# Reshaping a nanobody against a TipAS domain

An aspartate on one of the target's helices sits among leucines, a tyrosine and other acidic side chains, offering a binder both charge and greasy surface. The target is a TipAS antibiotic-recognition domain-containing protein from Streptococcus hyointestinalis.

Target sequence: MLSYTKEEVLAFQKEAKEKWGDTEAYQDFAKRTQEELPSAVDDLRLLFASFGRMQDLPADTEEVQAQVKALKDYISEHFYECTDDILKGLGELYVTDQRFTDFIDQSGGRGTANYVNKAIAIYVK

Starting nanobody: QVQLQESGGGLVQPGGSLRLSCAASGSTSSIARTGWYRQAPGKQRELVAAILRGGTKLYADSVKGRFTISRDNAKNTVYLQMNSLKPEDTAVYYCTAGLLRKLSTYWGQGTQVTVSS

Predicted complex (target, then binder):
């Protein structure tokens, strides 16, 4: 089943409205998020799959920390400005909301969401 | 406005190689990611590979180690090198581009890759 979590969509829509609420870009974004976010979901699945393949590495290694930066930059470039505080909150959400945990673990295998949160906690310290 | 032109598809034997090209034209400076989707008859499309603005490369597990995505910024062209091709790789391959701070996805017309004896 190709889907994305309700909380991901709501978080992206809320931030987009706050940031671009009266622009043509926001109008296009709002229209599409109700019907289509397929490439962003697919991109995120592959980003999390990469974390899943790295689970044998300590979370503080250069390669893992570079992947955290790639995730942060992806969110900033495609959704909203992802500050370190927001990224920290996202990492915690990934392990406290089962819908995010399931999406991430389906993408990268069991334990991936927990690993991502650990890697983010190191990145934002 | 971005236009994408794919090339390099064709018929190849199992174990063979092909290199797909995706030339972008128009407002290319706003491209945040370029990727390749594929769709076989009767199947859902799948993202095969993508290259992000910072150079990060993403691969589906089914192609990792066999396919390599790369970018030539001077030519505004992204390549997909496909090695060790299998019949399961048979599909129409679509180049796609995502723009900075927009959810618009631009699609090429597609190029057929057929892997058969």
């Amino acid at each position: 089943m190709l889907s994305y979590t309700k909380e991901e969509v709501l978080a992206f829509q809320k931030e987009a409205k706050e940031k671009w609420g009266d622009t043509e870009a926001y109008q296009d974004f709002a229209k599409r998020t109700q019907e289509e976010l397929p490439s962003a979901v697919d991109d995120l699945r592959l980003l999390f799959a990469s974390f899943g393949r790295m689970q044998d590495l300590p979370a503080d290694t250069e390669e893992v920390q570079a992947q955290v930066k790639a995730l942060k930059d992806y969110i900033s470039e495609h959704f909203y400005e992802c500050t370190d505080d927001i990224l920290k909150g996202l990492g915690e959400l990934y392990v406290t909301d089962q819908r995010f945990t399931d999406f991430i673990d389906q993408s990268g295998g069991r334990g991936t969401a927990n690993y991502v949160n650990k890697a983010i906690a190191i990145y934002v310290k | 406005q971005v236009q994408l032109q794919e090339s390099g598809g064709g018929l190849v034997q199992p174990g063979g190689s092909l290199r797909l090209s995706c030339a972008a034209s128009g407002s290319t400076s706003s491209i945040a990611r370029t990727g390749w989707y594929r769709q076989a008859p009767g199947k859902q499309r799948e993202l095969v590979a993508a290259i992000l603005r910072g150079g990060t490369k993403l691969y589906a597990d089914s192609v990792k180690g066999r396919f390599t995505i790369s970018r030539d910024n001077a030519k505004n062209t992204v390549y997909l090198q496909m090695n060790s091709l299998k019949p399961e790789d048979t599909a129409v391959y679509y180049c796609t581009a995502g723009l900075l701070r927009k959810l618009s996805t631009y699609w090429g017309q597609g190029t057929q890759v057929t892997v058969s004896s």

All structures and outcomes here come from computation, with nothing measured by experiment. Numbering runs sequentially along each chain, without an antibody scheme. Swaps are always in the binder, and each variant is compared with the parent sequence, the best design up to that point.

## L52→M

Would L52→M, replacing a CDR2 leucine that rests on target Y74, strengthen the grip? No, it is predicted to weaken it. Methionine still meets Y74, and the binder gains contacts elsewhere with target D43, H78 and Y80, so the contacts do not explain the loss.

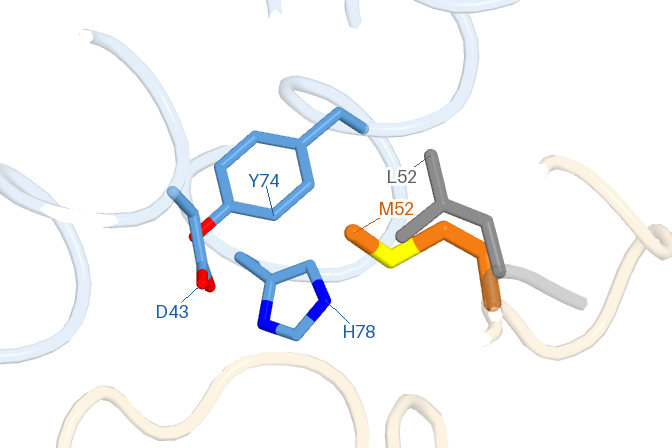
L52→M (old side chain gray, new orange) with target D43, Y74 and H78 (blue). Only one of the repeated predictions is pictured each time, with dashes for its possible hydrogen bonds; the text goes by what most predictions agree on, which may be fewer bonds.

## R53→Y and L58→V

In CDR2, R53 lies against target E77, and L58 against target L46 and L47. Do R53→Y and L58→V favour binding? They strongly disfavour it in the prediction, which finds no reliable pose. Losing a positive charge beside an acid could be responsible, as could shortening a hydrophobic contact.

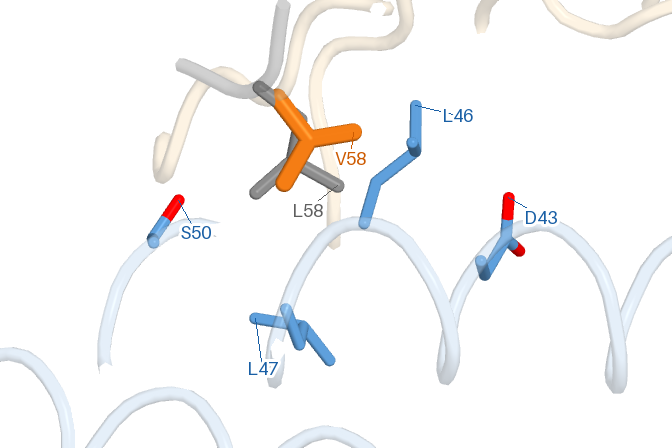
L58→V with target D43, L46, L47 and S50.

## S104→N and T105→Y

In CDR3, S104 has no steady contact and T105 hydrogen-bonds to target S39. Do S104→N and T105→Y give the target a stronger partner? Yes, a stronger one is predicted, and this becomes the parent sequence. N104 meets target E36, while Y105 lies against S39 and hydrogen-bonds to its backbone and to target D43. The ring's longer reach may help, though neither swap is tested alone.

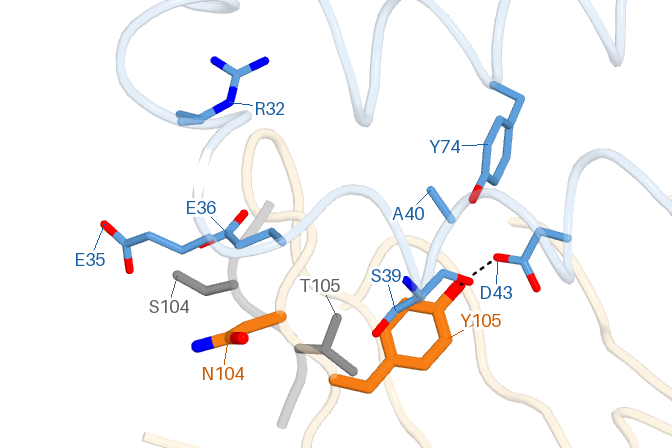
S104→N and T105→Y with target E36, S39, D43 and Y74.

## K57→P

K57 in CDR2 has no lasting contact with the target, so is K57→P a good idea or a bad one? A good one: computed affinity rises, and the swap is carried forward. Proline makes no steady contact either. It restricts the backbone, so it may steady the stretch between the binder's contacting residues T56 and L58.

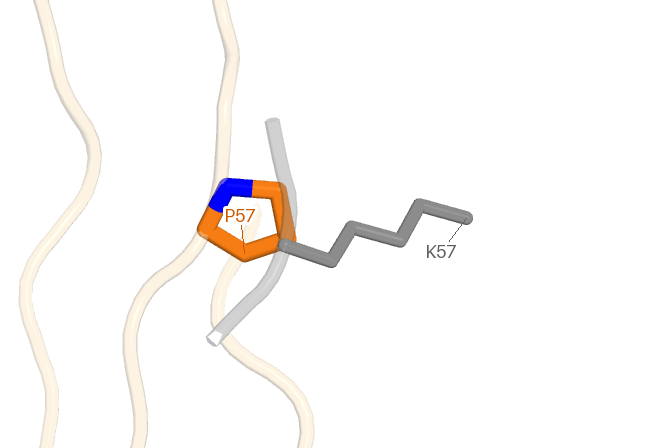
K57→P, with no target residue close enough to draw.

## L58→F and Y106→D

L58 touches target L46 and L47, while Y106 in CDR3 has no steady partner. If we make L58→F and Y106→D, do we lose affinity? Yes, predicted affinity falls sharply. F58 keeps both leucines and adds target D43, and D106 makes no lasting contact. The ring may fit poorly, or the added negative charge may be unwelcome near this acidic site.

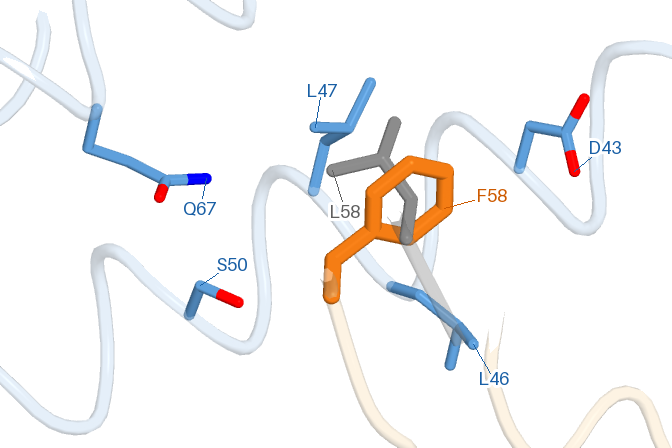
L58→F with target D43, L46 and L47.

## A50→H and L100→Y

A50 in CDR2 grazes target D43, and L100 in CDR3 leans on target E77. Would A50→H and L100→Y tighten the grip? No, the modelled grip is far weaker, with no trustworthy pose. Both swaps add bulk, so crowding is a possible cause.

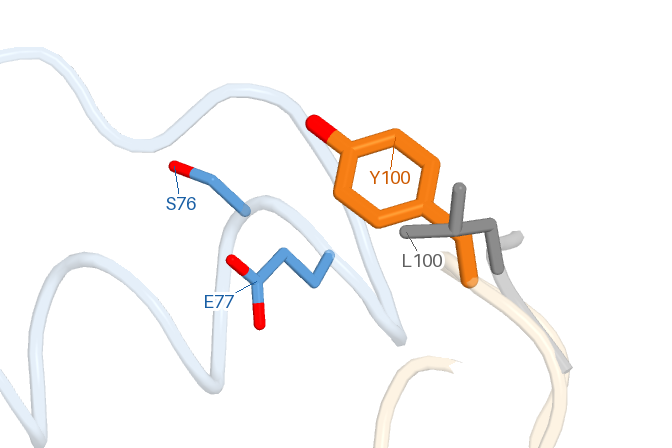
L100→Y, overlaid on the parent pose, with target S76 and E77.

## T56→N, R101→Y and Y106→F

T56 touches target A70, R101 in CDR3 hydrogen-bonds to the backbones of target S76 and E77, and Y106 has no steady contact. Do T56→N, R101→Y and Y106→F favour binding? They are predicted to disfavour it. N56 keeps A70 and adds a hydrogen bond to target Q67, Y101 keeps E77 but trades S76 for target R32, and F106 stays out of contact. New hydrogen bonds do not guarantee a gain, and the cause here is unclear.

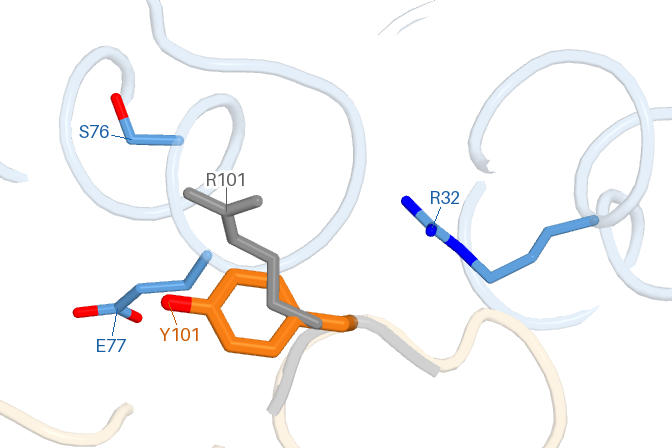
R101→Y with target R32, S76 and E77.

## R101→H

Does R101→H alone, at the residue bonded to target S76 and E77, make a stronger partner? No, the computed partner is about equivalent, and the parent sequence stays. The S76 bond goes, but the backbone-to-backbone bond with E77 survives. This suggests that the main chain matters more here than the arginine.

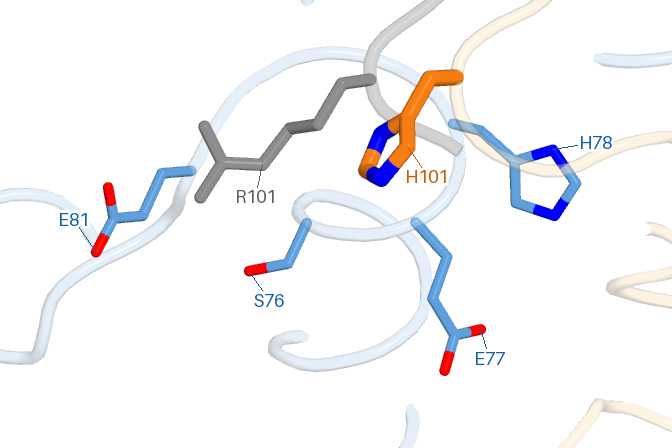
R101→H with target S76, E77 and H78.

## L58→I, G98→A and Y105→E

L58 rests on target L46 and L47, G98 in CDR3 skims target H78, and Y105 now touches target S39 and bonds to D43 and Y74. Are L58→I, G98→A and Y105→E a good idea? No, predicted binding drops, and the pose shifts. I58 keeps the leucines and adds D43, while A98 still only skims H78. E105 bonds to S39 but loses D43 and Y74, and the nearby acids may repel it.

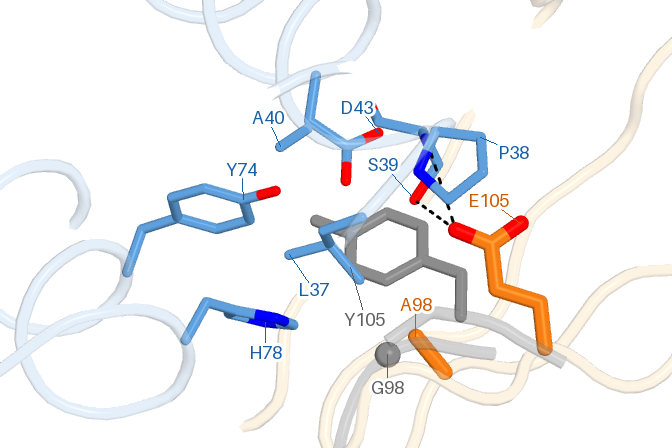
Y105→E and G98→A with target S39, D43, Y74 and H78.

## R101→G, K102→G and Y105→P

R101 bonds to target S76 and E77, K102 brushes H78, and Y105 engages S39, D43 and Y74. Do R101→G, K102→G and Y105→P cost affinity? No, modelled affinity is roughly kept, and the parent sequence stands. G101 retains the E77 backbone bond, G102 gains one to H78, and P105 only rests on S39. Gains and losses may cancel.

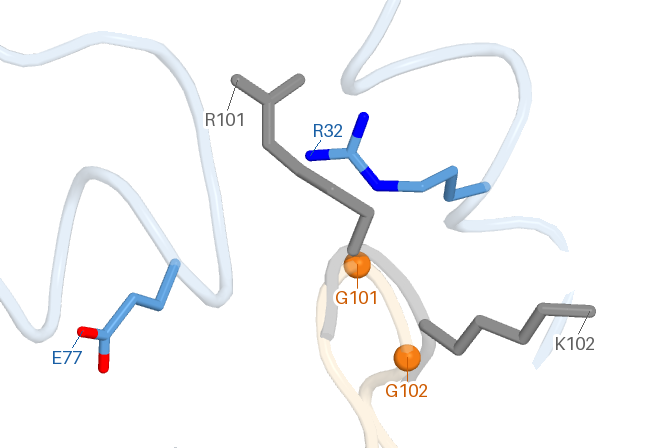
R101→G and K102→G with target R32 and E77.

## R53→E and G98→R

With binder R53 against target E77 and G98 just reaching target H78, would R53→E and G98→R strengthen the grip? No, it is expected to weaken greatly, and no dependable pose emerges. Glutamate would face another acid, and arginine may not fit where glycine sat.

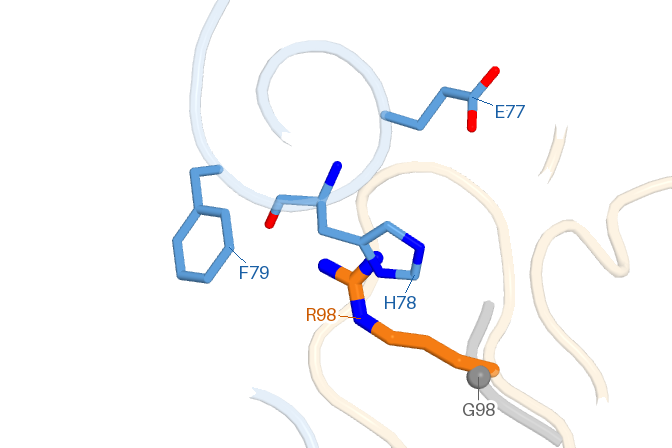
G98→R, overlaid on the parent pose, with target E77, H78 and F79.

## R101→G, K102→G and Y105→H

The same three residues again face target S76 and E77, H78, and the S39, D43 and Y74 patch. Do R101→G, K102→G and Y105→H favour binding? They do in the prediction, and this becomes the parent sequence. The glycines bond through their backbones to E77 and H78, and H105 lies against target E36 and S39. Only position 105 differs from the proline variant, so histidine appears the better fit alongside these glycines, perhaps because it reaches E36.

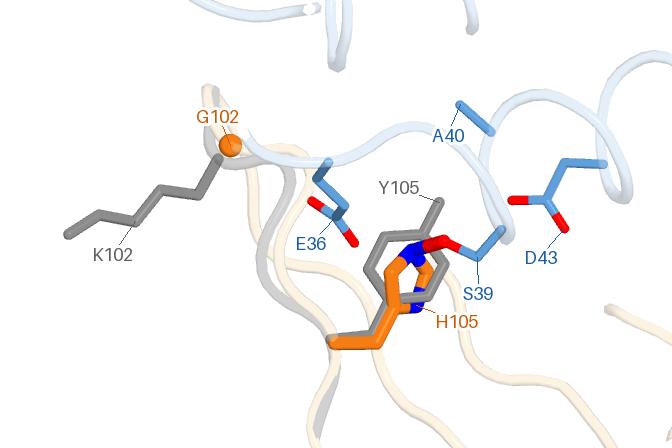
Y105→H and K102→G with target E36, S39 and D43.

## G102→S, L103→V and H105→S

G102 bonds to target H78, L103 touches target R32, and H105 meets E36 and S39. Do G102→S, L103→V and H105→S make a stronger partner? No, a roughly equal one is predicted, so the parent sequence is kept. S102 preserves the H78 bond and S105 bonds to S39. V103 touches target A40 and F79 and forms backbone bonds with S39 and A40, which may offset the lost R32 and E36 contacts.

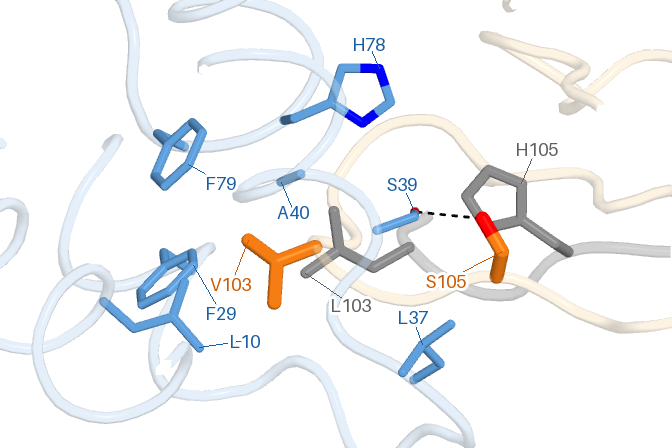
L103→V and H105→S with target S39, A40 and F79.

## L52→F and H105→E

L52 now sits against target L47 and Y74, and H105 against E36 and S39. Are L52→F and H105→E good or bad for binding? Bad: computed binding drops steeply, leaving no credible pose. Phenylalanine may be too bulky, and glutamate again brings negative charge toward target acids.

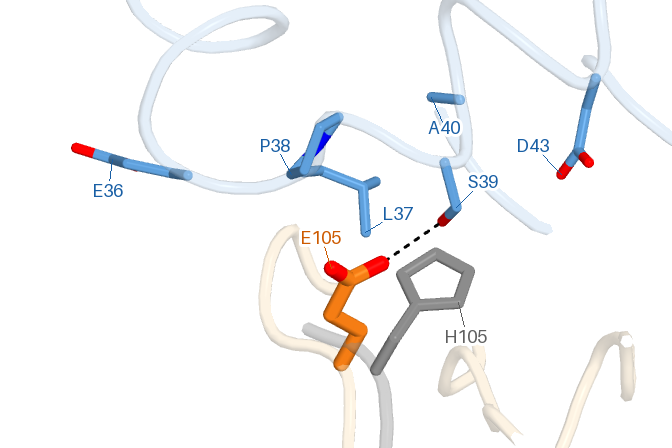
H105→E with target E36, S39 and D43.

## R33→I, R53→S and L103→S

Binder R33 in CDR1 forms a salt bridge with target D43, binder R53 meets E77, and L103 meets R32. If we make R33→I, R53→S and L103→S, do we lose affinity? Yes, the predicted loss is large, and the pose is uncertain. Removing two arginines from an acidic interface is a plausible reason, but no swap is isolated.

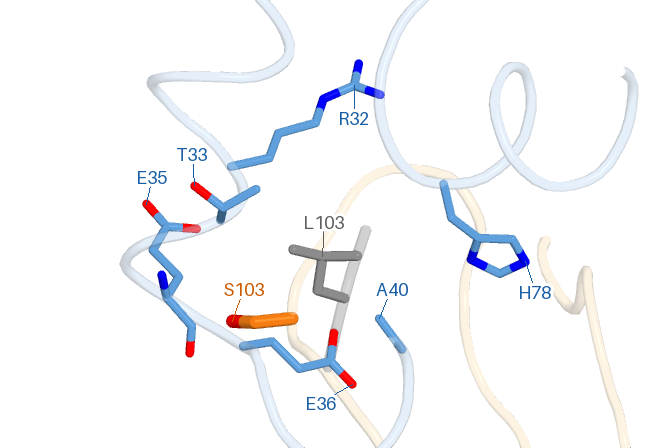
L103→S, overlaid on the parent pose, with target R32, T33 and E36.

## What this target wants

The best design carries K57→P, R101→G, K102→G, S104→N and T105→H. It is predicted to bind far better than the start, with a confidently modelled interface.

Final nanobody: QVQLQESGGGLVQPGGSLRLSCAASGSTSSIARTGWYRQAPGKQRELVAAILRGGTPLYADSVKGRFTISRDNAKNTVYLQMNSLKPEDTAVYYCTAGLLGGLNHYWGQGTQVTVSS

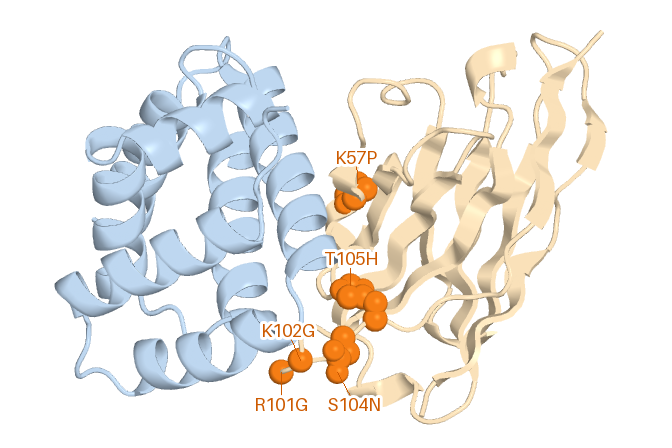
The final complex, with the target pale blue, the binder pale orange and changed side chains as orange spheres.

The predictions favour keeping binder arginines at 33 and 53, facing target D43 and E77, and leucines at 52 and 58 against target L46, L47 and Y74. Only L52 among these is tested alone. The framework contributes too, though it is never varied: binder Y37 bonds to target D42, binder L47 covers D42, D43 and L46, and binder D61 pairs with target R53.

Proline is favoured at binder position 57. In CDR3, positions 101 and 102 hold target E77 and H78 through the backbone, so glycine suffices, with L100 and L103 packing on either side. At 105, histidine or tyrosine near target S39 features in the improved designs.

The predictions argue against new acids at binder positions 53, 105 and 106, and extra bulk at 50, 52, 58, 98 and 100, although these warnings come from combined swaps.